# Editing a nanobody against a PadR-type transcription regulator

The target is a PadR N-terminal domain-containing transcription regulator from Actinomycetes.

Target sequence: MAGDAESGWVRATLEMAVLAALTDGDRHGYALGQKLAEQGLGAVKGGVLYPVLNRMEADAVVASSWHAGQGGPGRKVYAITEAGWHRLADQRESWGRFTEVMGRFLEETGSEPARGQGGPERGGSEQGGLERGGSEQARVE

Starting nanobody, numbered sequentially along the chain: DVQLVESGGGLVQPGGSLRLSCAASESIFSRNSMAWYRQGPGEQRELVAVIGYLGSAAYADSVKGRFTISRDNAKNMVYLLMSNLRPEDTAVYYCNRGRDSPWGQGTQVTVSS

All structures and binding outcomes here come from computer prediction, and none were measured in an experiment.

## Trial 1: Y59F + N96D + R97I + G98I

These edits changed the binder's Y59 in CDR2 and N96, R97 and G98 in CDR3. The starting design had no reliable pose, so none had known contacts. The variant scored below the start and was dropped. Its pose was also uncertain, leaving no contacts to explain why.

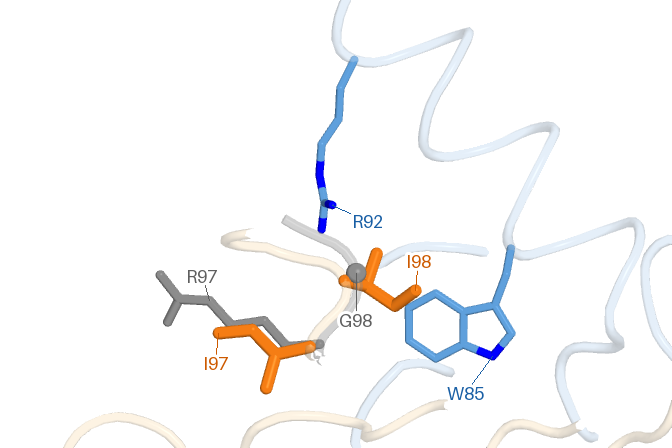
R97I and G98I near target W85 and R92, with the old binder laid onto the new pose (old side chains gray, new ones orange, target residues blue). These views use one predicted model apiece and draw its polar contacts as dashes; the discussion ignores those that don't recur across predictions.

## Trial 2: G52T

Threonine added a branched side chain at the binder's G52, a CDR2 residue with no known partner. Predicted binding was weaker, so the start remained the best design so far. Again there was no dependable pose to interpret.

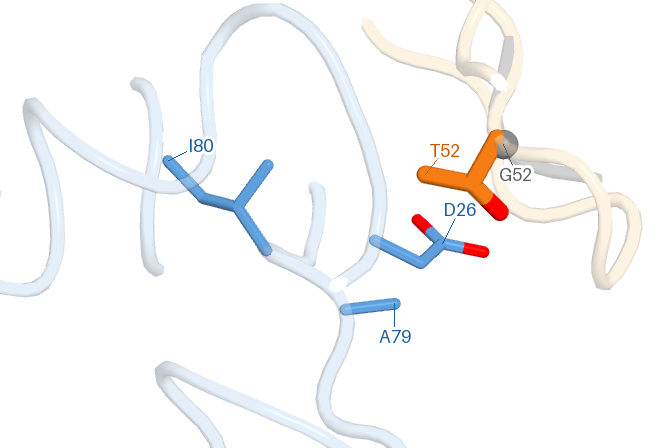
G52T near target D26, A79 and I80, with the old binder laid onto the new pose.

## Trial 3: L54E + A57G

In the binder's CDR2, L54 became acidic and A57 lost its methyl group. Neither had established contacts. The pair was predicted to strengthen binding greatly and became the best design so far.

A defined pose emerged. E54 formed a salt bridge with target R97 and a backbone hydrogen bond with target E93, packing against both despite sharing E93's negative charge. G57 made a backbone hydrogen bond to target R92. The salt bridge may have anchored the loop while glycine let it bend into place, but neither edit was tested alone.

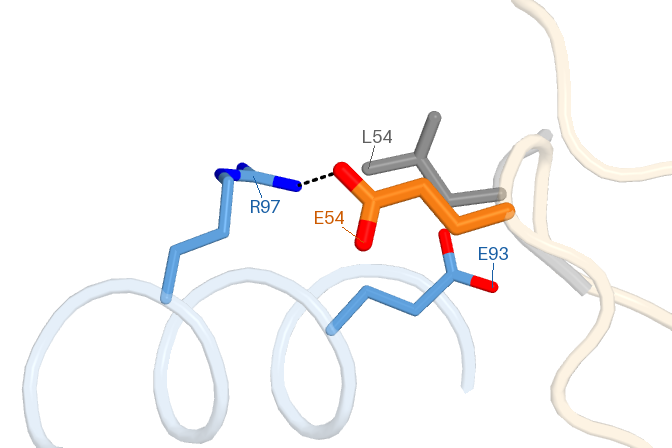
L54E with target E93 and R97.

## Trial 4: G98S

The binder's G98, in CDR3, only grazed target H86. With serine there, the design scored far below the best so far and was discarded. The model could no longer place it reliably, a surprisingly large effect that such a faint contact does not explain.

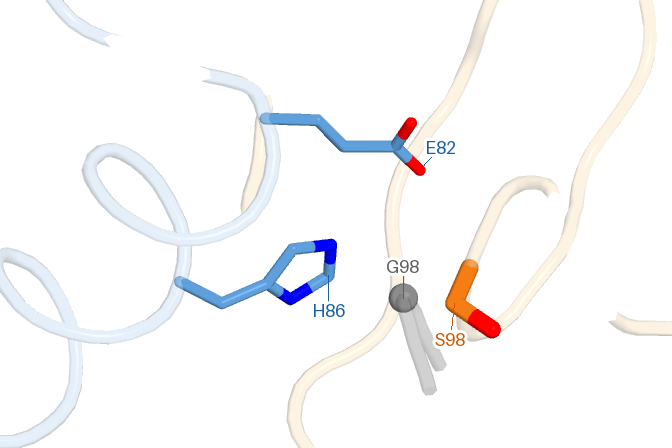
G98S with target E82 and H86.

## Trial 5: V50W

Tryptophan replaced the binder's V50, a CDR2 residue resting against W85, H86 and A89 on a target helix. This was a much poorer predicted binder, and valine stayed. No clear pose survived, probably because the double ring was too large for the space valine had filled.

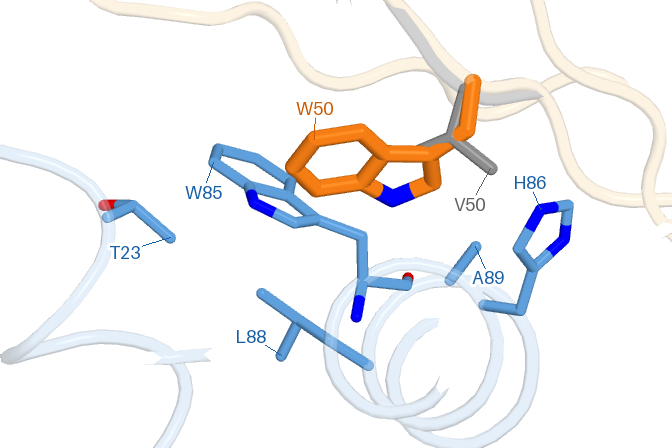
V50W with target T23, W85, H86, L88 and A89, with the variant laid onto the earlier pose.

## Trial 6: Y59R

The binder's Y59, which brushed target W85, was exchanged for a positively charged arginine. Predicted binding fell sharply, and the edit was rejected. The pose became uncertain too. Tyrosine may help support CDR2, though its slight target contact offers little explanation.

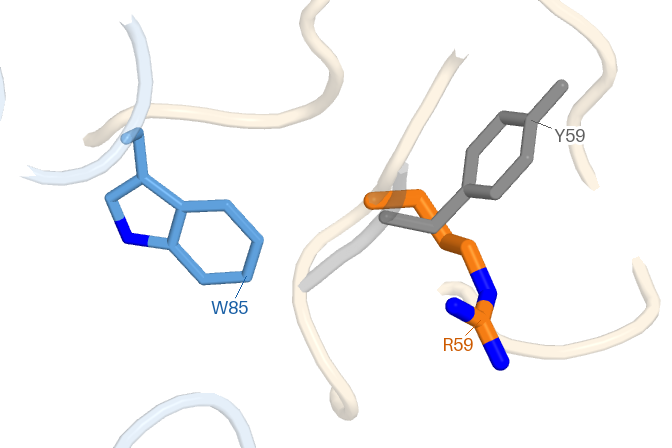
Y59R with target W85, with the variant laid onto the earlier pose.

## Trial 7: Y53N + N96D

In CDR2, the binder's Y53 made a backbone hydrogen bond to target E93, while N96 in CDR3 lay at the fringe of target H86. The double edit scored far below the best design so far and was set aside. It had no trustworthy pose. Losing the ring could have loosened CDR2, or the added negative charge could have suited this acid-rich helix poorly.

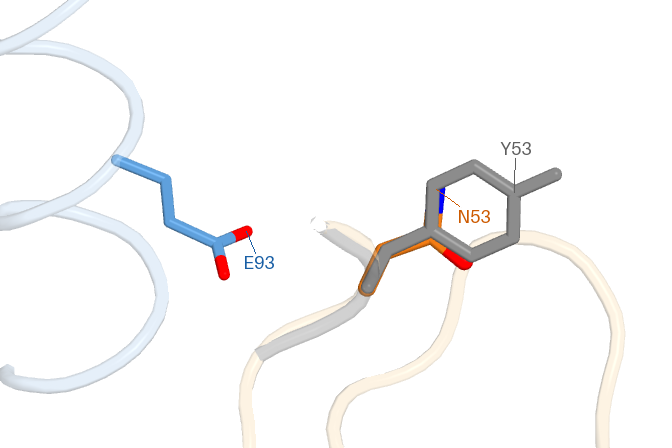
Y53N with target E93, with the variant laid onto the earlier pose.

## Trial 8: S33V + Y53F + G55L + G98Y

The binder's S33, in CDR1, hydrogen-bonded to target H86, which G98 touched lightly. Y53 and G55 both made backbone hydrogen bonds to target E93. Together the four edits were predicted to weaken binding greatly, and none was kept. The pose was no longer dependable. Valine cannot reproduce serine's side-chain hydrogen bond, and bulky replacements for two glycines may have strained the loops, but no single cause can be picked out.

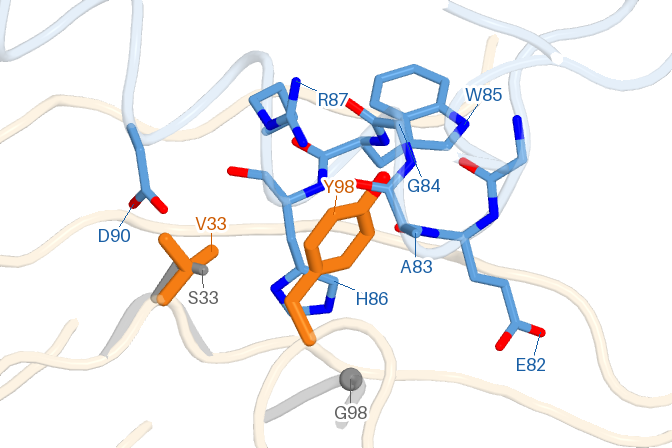
S33V and G98Y with target T81 through R87 and D90, with the variant laid onto the earlier pose.

## Trial 9: V50I + S56N + Y59A + G98K

The binder's V50 sat against target W85, H86 and A89, and S56 met target E93 through packing and a backbone hydrogen bond. Y59 and G98 just reached target W85 and H86, respectively. This combination was a far poorer predicted binder and was dropped. Its placement was uncertain. Crowding at position 50 is one possible cause, but three other edits came with it.

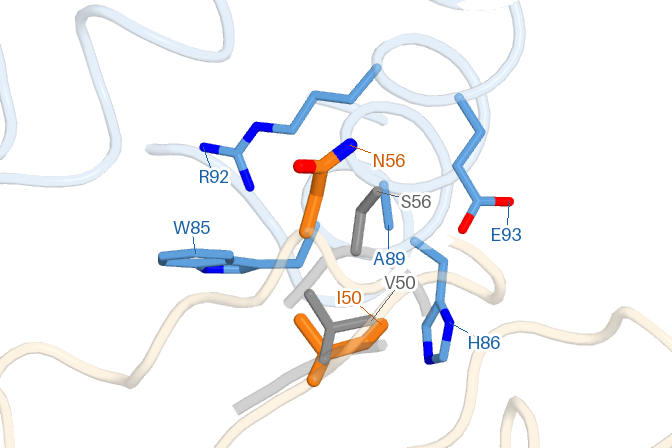
V50I and S56N with target W85, H86, A89, R92 and E93.

## Trial 10: Y53S + G98E

Serine replaced the binder's Y53, whose backbone bonded to target E93, and glutamate replaced G98, at the edge of target H86. Predicted binding was much weaker, so the trial 3 design stood. No reliable pose remained. Like trial 7, this removed the ring at position 53 and added an acid to CDR3, leaving the two effects entangled.

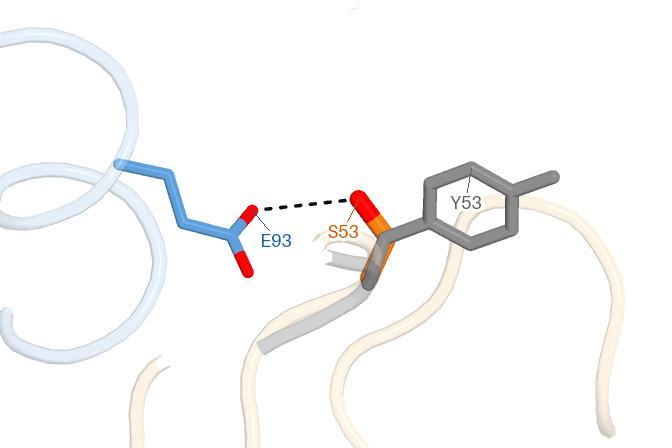
Y53S with target E93.

## Trial 11: A58L

The binder's A58, in CDR2, packed against target W85 alone. Leucine at this position scored above the best design so far and was carried forward.

L58 kept the W85 contact and also reached target L88, A89 and R92, while the binder's S33 gained packing against target H86. The longer nonpolar side chain probably covered a hydrophobic patch that alanine had left partly exposed.

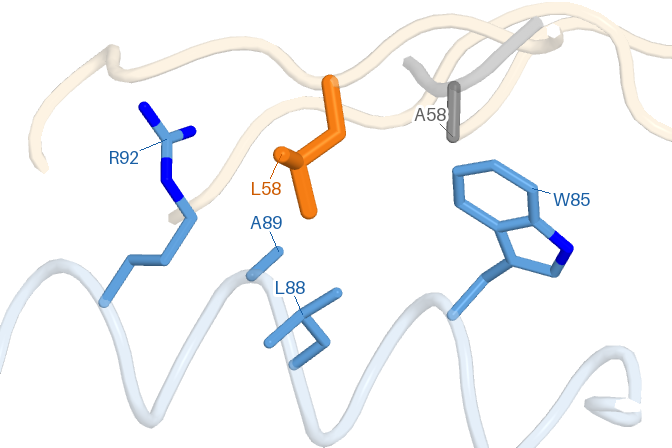
A58L with target W85, L88, A89 and R92.

## Trial 12: R99S

In CDR3, the binder's R99 had no lasting contact with the target. Swapping it for serine left predicted binding essentially unchanged, and the edit was not adopted. S99 did form a backbone hydrogen bond to target E82, so an extra contact need not bring a better prediction.

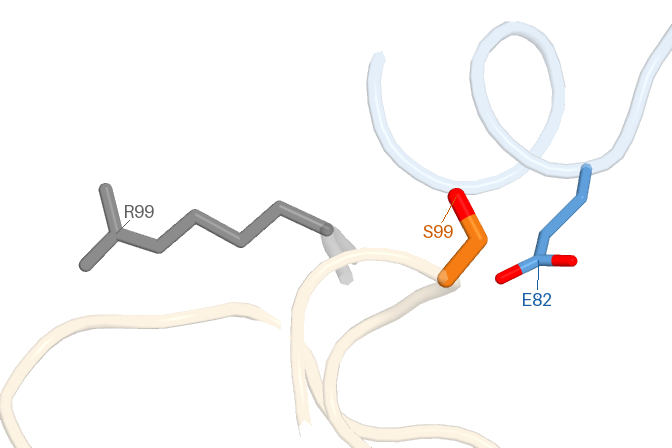
R99S with target E82, with the old binder laid onto the new pose.

## Trial 13: V50L

Leucine added one carbon to the binder's V50, which nestled against target W85, H86 and A89. The variant scored far below the best design so far, and valine was retained.

L50 touched the same three residues, although the binder's S33 stopped packing against H86. The contacts hardly account for so large a drop. Taken with the tryptophan result, it suggests a snug site suited to valine's compact shape.

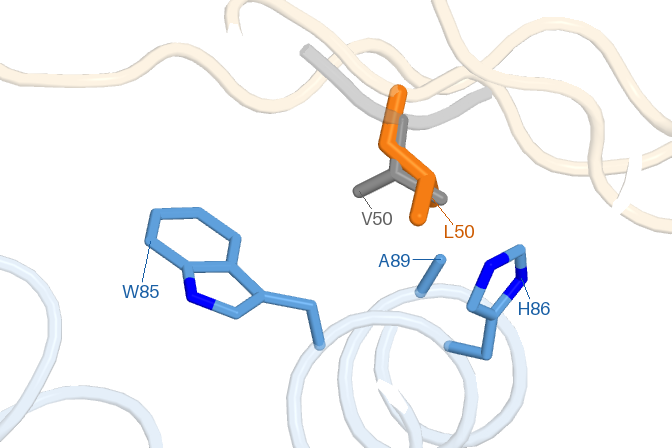
V50L with target W85, H86 and A89.

## Trial 14: G52R + G98A

Two binder glycines gained side chains: G52, which skimmed target A89 and E93, and G98, which skimmed target H86. The result was a much poorer predicted binder and was discarded. It could not be placed with confidence. Arginine may have lacked room so near the helix, though the alanine could also have contributed.

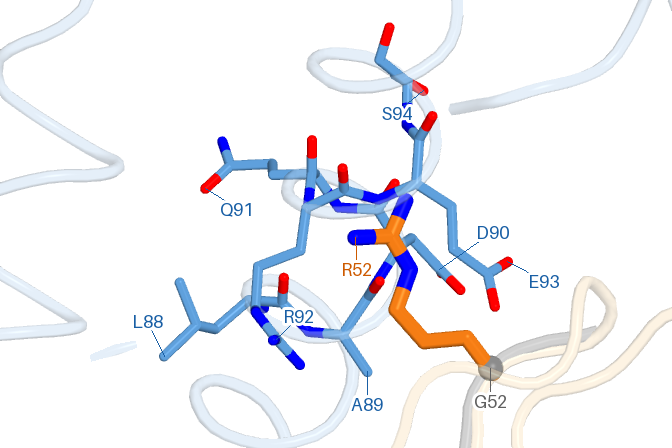
G52R with target L88 through S94, with the variant laid onto the earlier pose.

## Trial 15: L58Y

Tyrosine replaced the binder's L58, which lay across target W85, L88, A89 and R92. The edit was predicted to weaken binding severely, so leucine stayed.

Y58 kept the first three contacts but lost R92, and the pose shifted. The binder also lost V50's packing against target A89, G57's backbone bond to target R92, and framework D61's contact with target D24. The larger, stiffer ring probably pushed the nanobody out of its close fit.

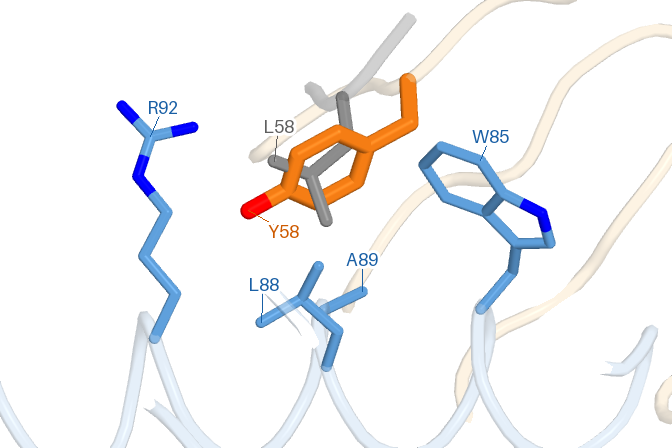
L58Y with target W85, L88, A89 and R92.

## Trial 16: Y53F

This edit removed the hydroxyl from the binder's Y53, which met target E93 through a backbone hydrogen bond. The design scored about level with the best so far, and tyrosine was kept. F53 made the same bond, as expected for an interaction that does not use the hydroxyl. Y53F was therefore unlikely to have caused the drop in trial 8 by itself.

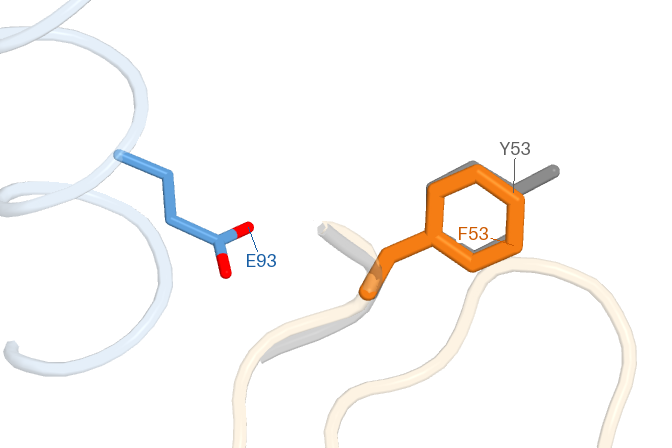
Y53F with target E93.

## Trial 17: S56H + G98S + R99S + D100Y

The binder's S56 packed against target E93 and made a backbone hydrogen bond to it. In CDR3, G98 grazed target H86, while R99 and D100 had no consistent partners. Predicted binding was stronger with these four edits, and all were kept.

H56 preserved serine's contacts, added a side-chain hydrogen bond to E93 and packed against target R92. S98 packed against H86, S99 made a backbone bond to target E82, and Y100 found no stable contact. Meanwhile, S33 lost its packing against H86, and G57 and L58 lost their contacts with R92.

Histidine can both donate a hydrogen bond and offer a flat packing surface, which may suit this spot, but the gain belongs to the group. G98S had scored far worse alone in an earlier design, so its effect seems to depend on the surrounding sequence.

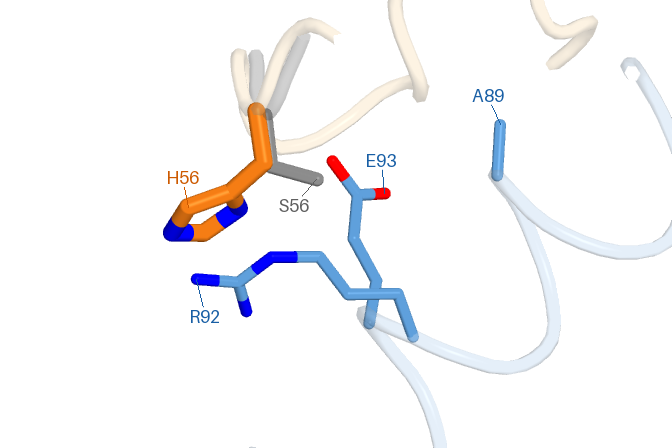
S56H with target A89, R92 and E93.

## The final design

The best design overall came from trial 17 and carried L54E + S56H + A57G + A58L + G98S + R99S + D100Y. It was a far better predicted binder than the start, with a moderately confident modelled interface.

Final sequence: DVQLVESGGGLVQPGGSLRLSCAASESIFSRNSMAWYRQGPGEQRELVAVIGYEGHGLYADSVKGRFTISRDNAKNMVYLLMSNLRPEDTAVYYCNRSSYSPWGQGTQVTVSS

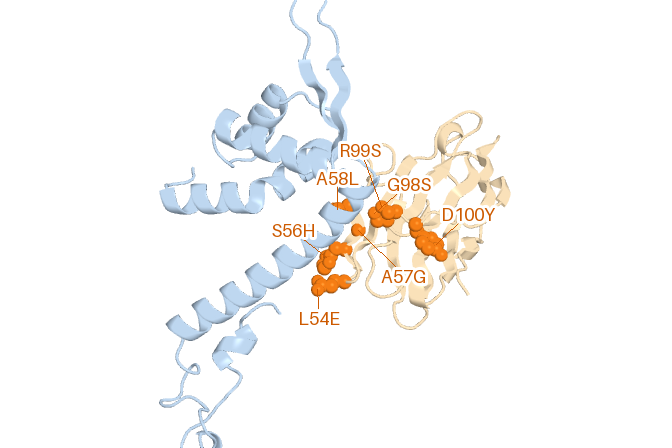
The final complex, with the target pale blue, the binder pale orange and side chains that differ from the start as orange spheres.

## What this target wants from a binder

The predictions favor a binder that lies along the target's helical surface from E82 to R97, with CDR2 making most of the contacts.

Around target W85, L88 and A89, they favor nonpolar side chains of the right size: valine at binder position 50 and leucine at 58, with framework L47 also against W85.

Around target E93, they favor backbone hydrogen bonds from binder residues 53 to 56. Tyrosine or phenylalanine served at 53. Glutamate at 54, paired with target R97, arrived with glycine at 57, and histidine at 56 also came as part of a group.

Target E82 and H86 were met by polar groups. Binder S33 hydrogen-bonded to H86, framework Y37 to both, and S99's backbone to E82, while S98 packed against H86. Farther out, framework D61 rested on target D24.

The predictions argue against larger residues at binder position 50, tyrosine at 58 and arginine at 59. They also urge caution in replacing the glycines at 52 and 55, removing the ring at 53 or adding acids to CDR3, though that evidence comes mostly from combined edits. Serine at 98 was favored only alongside the other changes in the final design.